# Minibinder designs against an NHLP leader peptide family natural product

The target was an NHLP leader peptide family natural product from Gammaproteobacteria.

Target sequence: MPLHENWQKMSSELHRVIAQAWLEPDFAEKLKKDPKTTITEFTNGDVFFAEGERVEVDATTFSWRIVQAQDNPLEAVTVIPVPPKPADVTTEELKQWAEEDNGEFSRRFKASCC

Starting binder sequence: SPEEEELRKELFNMLLFYIQRYVLKRLAKEGKKFIFPLLLKKIEKIIKDYLEENEDKYDVEEIDDEDMNEILDEIWEKVEPLVEEYIKNN

Computed backbone of the complex, before any changes:
């Protein structure tokens, strides 16, 4: 069923994006400035964004959501959380997760990050 | 417990996000550009009500992919008619 494949792929790719942002400061900066393009290129288009969809990053929360735009009540903004890097993750772990989400991100951070 | 409440909040946010993404994909396929705040509010309420009504059905610490699939299917059953109505009227 497409619904099931959609959430699983979305979860996996977003975990990779977060890990890459924690691993590479330049990527984190690009993600902050242009999240839609940065995510689309990093995930090879596997994370779908509608044409004209507004996307923002929020470093202060773990909440993924679509909210009403503050400057236009008829528009929505997709908010992607990129919380601060945890102190107890290693560079090697981040490299692995950024290349392939094999379930370890979810097992480690499910309660606190996504 | 505080830990369980945090996990329930995170489950709510995950379900809301995945359903909203699926709704947005369906709207884009039908040439609809926006999700109005009222539709988003109704989706949020459906998910909140589901989790309250089914609090004892799942152990929030032990939810696996099959549990997520079942939860999303049951939520989508309630959400899909709202999306169909939205598409028809907009």
């Amino acid at each position: 069923m497409p619904l099931h494949e959609n959430w699983q792929k979305m979860s996996s790719e977003l975990h990779r994006v977060i890990a890459q942002a924690w691993l590479e400061p330049d990527f984190a900066e690009k993600l902050k400035k242009d999240p839609k393009t940065t995510i689309t290129e990093f995930t090879n288009g596997d994370v779908f964004f509608a044409e004209g969809e507004r996307v923002e990053v929020d470093a202060t929360t773990f909440s993924w959501r679509i909210v009403q735009a503050q400057d236009n009540p008829l528009e929505a903004v997709t908010v992607i959380p990129v919380p601060p890097k945890p102190a107890d993750v290693t560079t090697e772990e981040l490299k692995q997760w950024a290349e392939e989400d094999n379930g370890e991100f979810s097992r480690r951070f499910k309660a606190s990050c996504c | 417990s505080p830990e369980e409440e945090e996990l329930r909040k995170e489950l709510f946010n995950m379900l809301l996000f995945y359903i909203q993404r699926y709704v947005l994909k369906r709207l884009a396929k039908e040439g609809k550009k926006f999700i109005f705040p009222l539709l988003l509010k109704k989706i949020e309420k459906i998910i909140k009500d589901y989790l309250e009504e089914n609090e004892d059905k799942y152990d929030v610490e032990e939810i696996d992919d099959e549990d997520m699939n079942e939860i999303l299917d049951e939520i989508w059953e309630k959400v899909e008619p709202l999306v169909e109505e939205y598409i028809k009227n907009n």

All structures and binding outcomes here were predicted by computation, not measured.

## Design 1: E10V

Binder E10, in the first helix, only grazed target A111 and S112. Replacing it with valine was predicted to leave binding about the same. V10 rested against target C114, with no apparent benefit, and the starting sequence remained the working design.

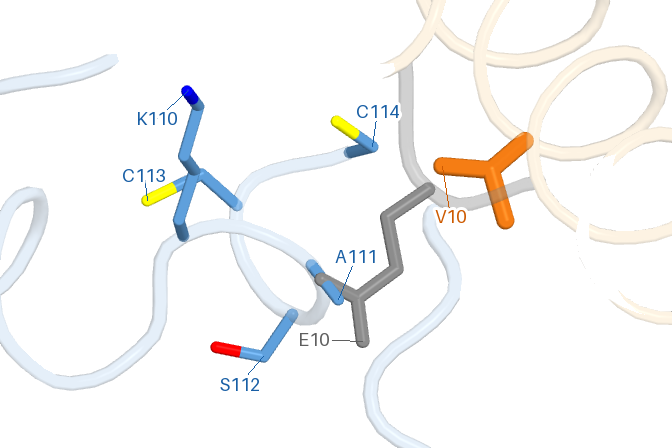
E10V near target A111, S112 and C114, with the old side chain in gray, the new one in orange and target residues in blue. These views use one predicted model apiece and draw its polar contacts as dashes; the text goes by what most predictions agree on, which may be fewer bonds.

## Design 2: R21Y, F34K and N69D

Binder R21, in the first helix, contacted target M10, hydrogen-bonded to the F48 backbone and formed a salt bridge with E53. Binder F34, in the second helix, had no stable contact, while N69, in the third, hydrogen-bonded to target H4 and W7. The combination was inferior by the score. Y21 kept the M10 and F48 interactions but lost the salt bridge, a plausible cost of removing the charge. K34 reached target L74, and D69 lost the H4 hydrogen bond while gaining one to Q8.

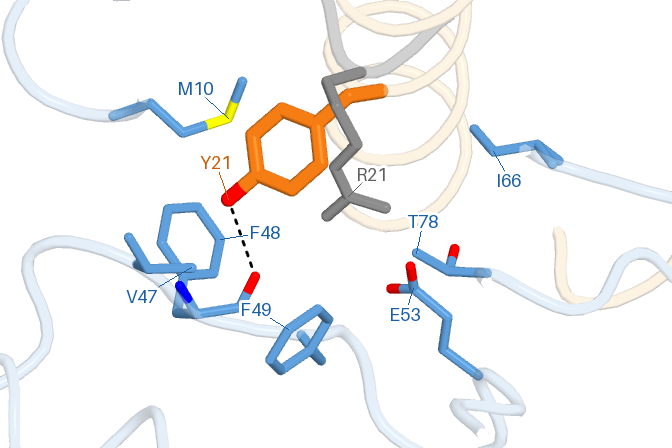
R21Y with target M10, F48 and E53.

## Design 3: E10A, L40I and M68E

Binder E10 and L40 lay at the fringes of target A111 and I66, respectively, and binder M68 rested against target W7. This design was expected to be a weaker binder. A10 remained marginal, and neither I40 nor E68 held a contact. Placing a carboxylate where methionine had covered a tryptophan ring may have contributed.

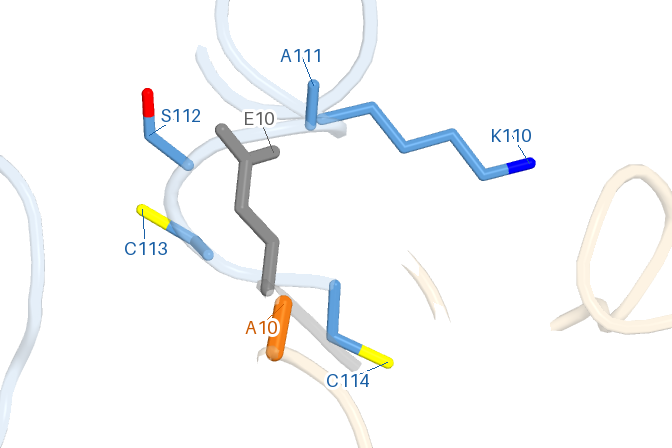
E10A with target A111 through C114.

## Design 4: K25Q

Binder K25, in the first helix, lay against target F48. Glutamine here was predicted to strengthen binding, and this became the working design. Q25 kept the contact and added a hydrogen bond to the F48 backbone, while binder R21 reached target F49 and binder Y22 bonded to the backbone of target M1 and L3. The neutral amide probably suited this mix of aromatic surface and exposed backbone better than lysine did.

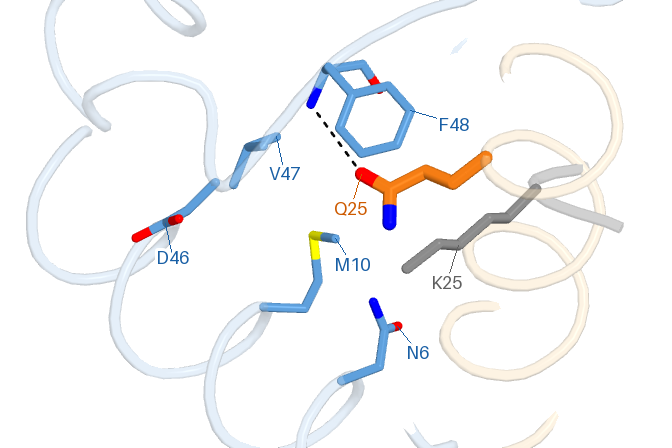
K25Q with target N6, M10 and F48.

## Design 5: R21H, K33H and P37T

Binder R21 now contacted target M10 and F49, paired with E53 and hydrogen-bonded to T78. In the binder's second helix, K33 had no stable partner and P37 touched target L74. The substitutions were together predicted to weaken binding. H21 retained only M10, H33 found no partner, and T37 bonded to the target P73 backbone. Histidine, shorter than arginine and mostly neutral, probably could not replace its polar interactions.

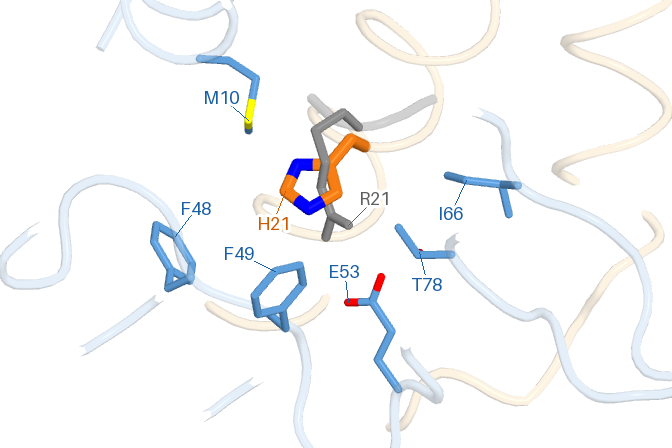
R21H with target M10, F49, E53 and T78.

## Design 6: Q25D, I35L and L72F

Binder Q25 bonded to the target F48 backbone, I35 brushed target L74, and L72 sat against target L3 and W7. By the score, the result was inferior to the working design. L35 and F72 kept their predecessors' contacts, but D25 lost the hydrogen bond. Aspartate's shorter reach and lack of a side-chain donor offered one possible explanation.

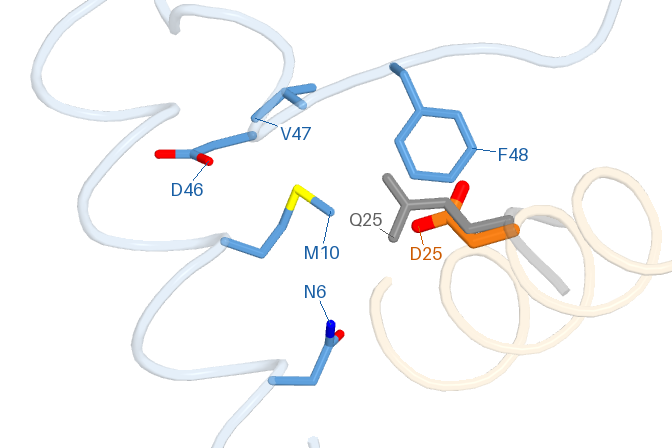
Q25D with target N6, M10 and F48.

## Design 7: Y22E, K32R and L72I

Binder Y22, in the first helix, covered target P2, L3 and N6 and bonded to the M1 and L3 backbone. Binder K32 skimmed target A50, and binder L72 contacted target L3 and W7. A weaker binder was expected from this set. R32 and I72 preserved the earlier contacts, whereas E22 touched only L3, suggesting that lost coverage of the target's N-terminus was responsible.

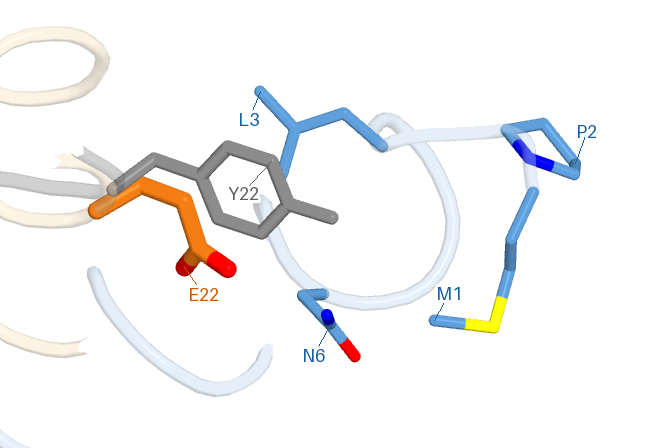
Y22E with target M1, P2, L3 and N6.

## Design 8: Y22D

Binder Y22, which spanned the target's N-terminal residues, was replaced by aspartate alone. This was predicted to weaken binding. D22 kept only target L3 and made neither backbone hydrogen bond. A short, charged side chain apparently could not supply the ring's surface or the hydroxyl's reach.

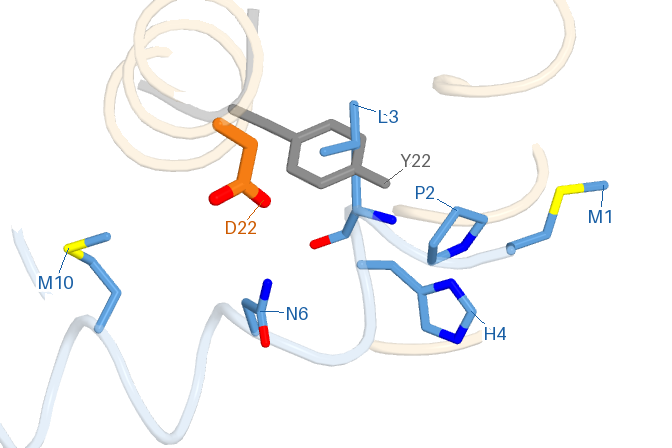
Y22D with target M1, P2, L3 and N6.

## Design 9: Y22H

Histidine next replaced binder Y22 against target M1, P2, L3 and N6. The design was inferior by the score. H22 contacted target L3 and hydrogen-bonded to N6, but lost P2 and the backbone bonds. A smaller polar ring thus seemed insufficient to hold the end of the target chain.

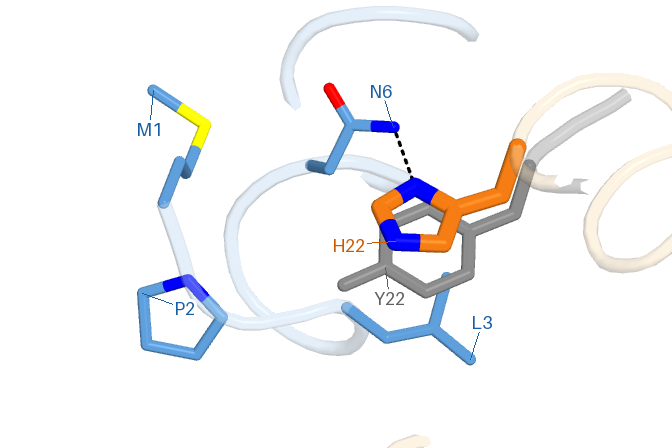
Y22H with target M1, P2, L3 and N6.

## Design 10: D65L

Binder D65, in the third helix, lay against target W7. With leucine there, predicted binding was essentially unchanged, so the substitution was not retained. L65 touched target W7 and Q8, suggesting that this position needed no charge but gained little from hydrophobicity.

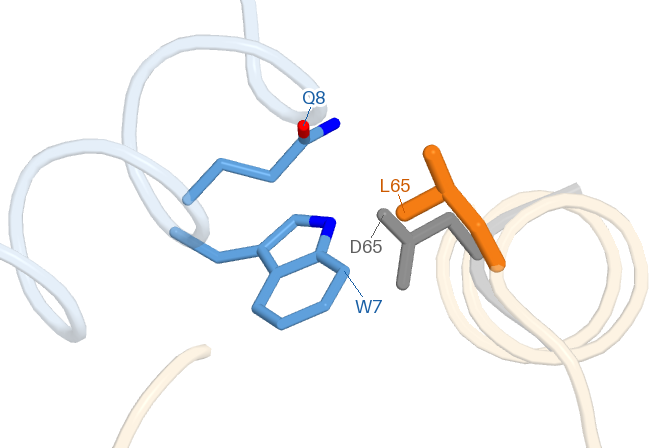
D65L with target W7 and Q8.

## Design 11: E6T, I19L and K32R

Binder E6 had no stable contact, and binder I19 and K32 only grazed target L3 and A50, respectively. The design was comparable by the score and was not adopted. L19 remained marginal, and T6 and R32 held no contact, consistent with peripheral roles for these positions.

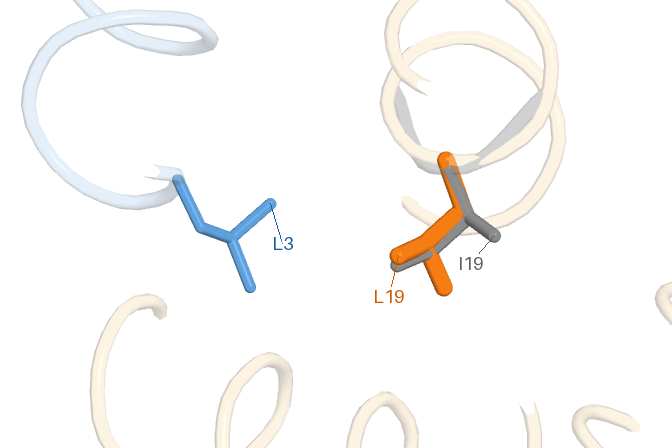
I19L with target L3.

## Design 12: Y22W, Q25I and D65F

Binder Y22 and Q25 hydrogen-bonded to the target backbone, the former at M1 and L3 and the latter at F48, while binder D65 touched target W7. This design was expected to bind more weakly. W22 still covered target P2, L3 and N6, I25 kept F48, and F65 contacted W7 and Q8. However, the backbone bonds from positions 22 and 25 disappeared, and hydrophobic bulk apparently did not compensate.

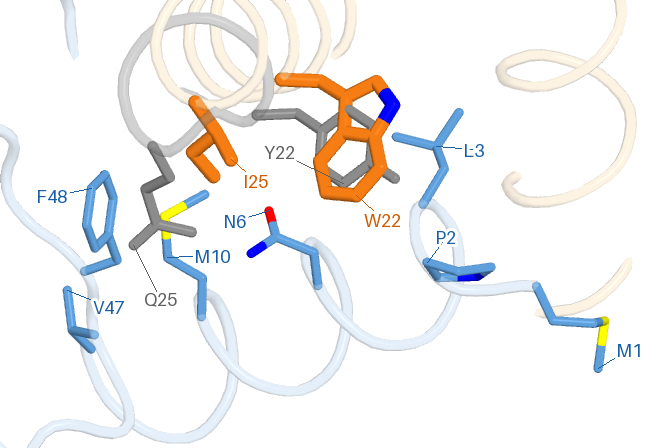
Y22W and Q25I with target M1, P2, L3, N6 and F48.

## Design 13: E6D, F17A and R21L

Binder E6 had no stable partner. Binder F17, in the first helix, nestled against target L14, W64, R65 and I66, and binder R21 engaged target M10, F49, E53 and T78. The substitutions were predicted to weaken binding greatly. D6 made no contact, A17 kept only W64, and L21 touched M10 and W64 without polar bonds. Losing both the aromatic anchor and the salt bridge probably explained the drop, although their shares could not be separated.

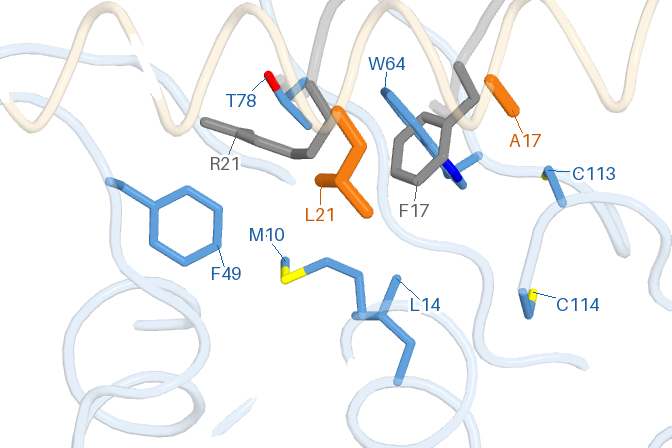
R21L and F17A with target M10, L14, F49, W64 and T78.

## Design 14: N13K, P37V and L40M

Binder N13, in the first helix, had no stable contact. In the second helix, binder P37 touched target L74, and L40 only skirted target I66 and A76. The result was superior by the score and became the working design, with all three substitutions carried forward.

K13 brushed target S63 and W64, V37 contacted L74 and E75, and M40 settled against I66 and V67. Methionine's flexible reach may have improved the fit to this target strand, and removing proline may have steadied the helix, but no substitution was tested alone. Binder Q25 lost its bond to target F48, so that bond was apparently dispensable here.

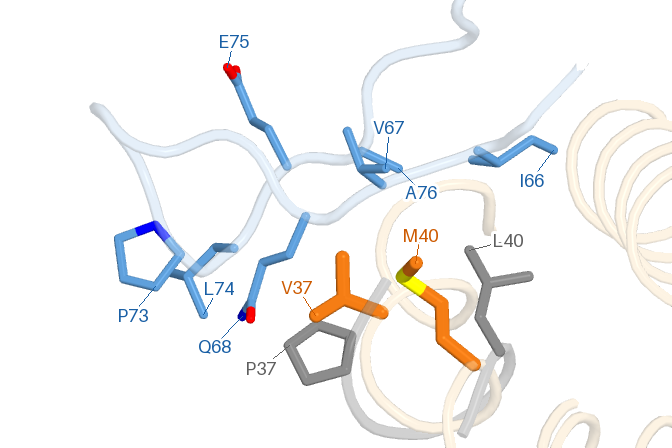
P37V and L40M with target I66, V67, L74, E75 and A76.

## Design 15: E10L, K33R and D73S

Binder E10 now touched target A111, K33 skimmed the target loop from A50 to E53, and D73 rested against and hydrogen-bonded to target H4. Predicted binding stayed about level, and the working design was kept. R33 bonded to the backbone of target E51 and G52, L10 made only glancing contact, and S73 retained just the H4 hydrogen bond. Gains and losses may have canceled.

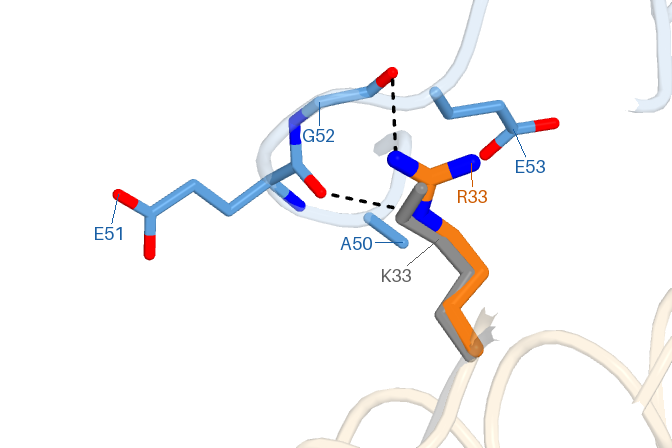
K33R with target A50, E51, G52 and E53.

## Design 16: R21I

Binder R21 contacted target M10, F49 and I66, bonded to the F48 backbone and paired with E53. Isoleucine alone at this position was expected to give a far weaker binder. I21 kept only M10, and binder F17 lost target R65 and I66. The site appeared to need both arginine's long aliphatic stem and its charged, hydrogen-bonding tip.

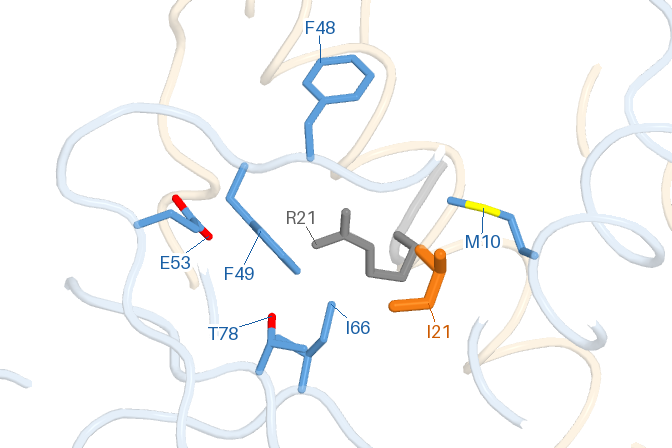
R21I with target M10, F48, F49, E53 and I66.

## Design 17: M14F, L72F and D73L

Binder M14 grazed target C113, L72 contacted target L3 and W7, and D73 hydrogen-bonded to target H4. The combination proved inferior by the score. F14 reached target W7 and C114, F72 added H4, and L73 touched H4 without the hydrogen bond. That loss, or crowding by the added rings, may have outweighed the new contacts.

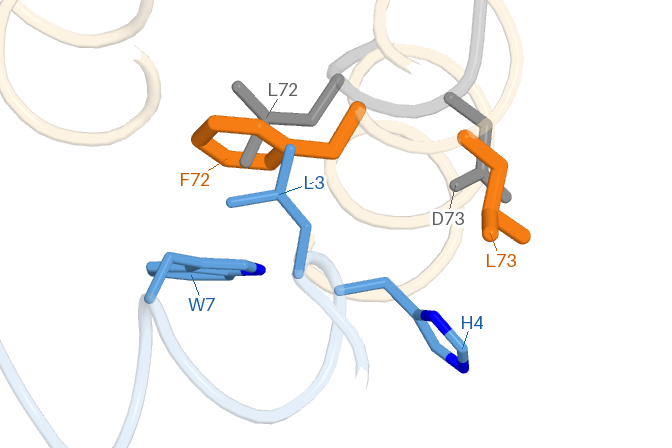
L72F and D73L with target L3, H4 and W7.

## Final design

Design 14 was the best overall, carrying N13K, K25Q, P37V and L40M. It was expected to be a far stronger binder than the starting sequence, and its interface was modelled with confidence.

Final binder sequence: SPEEEELRKELFKMLLFYIQRYVLQRLAKEGKKFIFVLLMKKIEKIIKDYLEENEDKYDVEEIDDEDMNEILDEIWEKVEPLVEEYIKNN

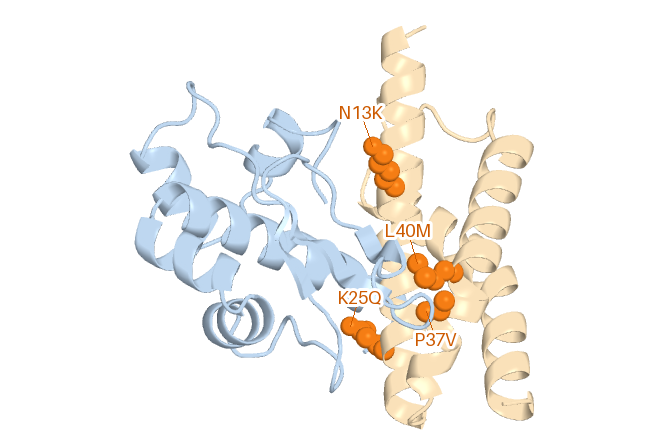
The final complex, with the target in pale blue, the binder in pale orange and side chains that differ from the start as orange spheres.

## What the predictions favored

On the binder's first helix, the predictions favored arginine at 21, reaching past target M10 to E53 and the F48 backbone, and tyrosine at 22, covering and hydrogen-bonding to the target's N-terminus. Every design replacing either was predicted to bind more weakly, including those with single substitutions. Glutamine was preferred to lysine at 25, where it ultimately bonded to target N6. Binder F17 supplied a large hydrophobic group against target L14, W64 and I66, though it was never varied alone.

On the second helix, the favored design placed hydrophobic F36, V37 and M40 against the target surface around I66, V67, L74 and A76. On the third, binder M68, L72 and W76 covered the patch formed by target L3 and W7, while binder N69 and D73 supplied hydrogen bonds around target H4.

The predictions argued most clearly against shortening or neutralizing binder R21 and against smaller or acidic residues at 22. Combined substitutions also cautioned against charge at 68 and against trading hydrogen-bonding groups at 22, 25 or 73 for hydrophobic bulk. Extra hydrophobicity at binder positions 10 and 65 offered no predicted gain.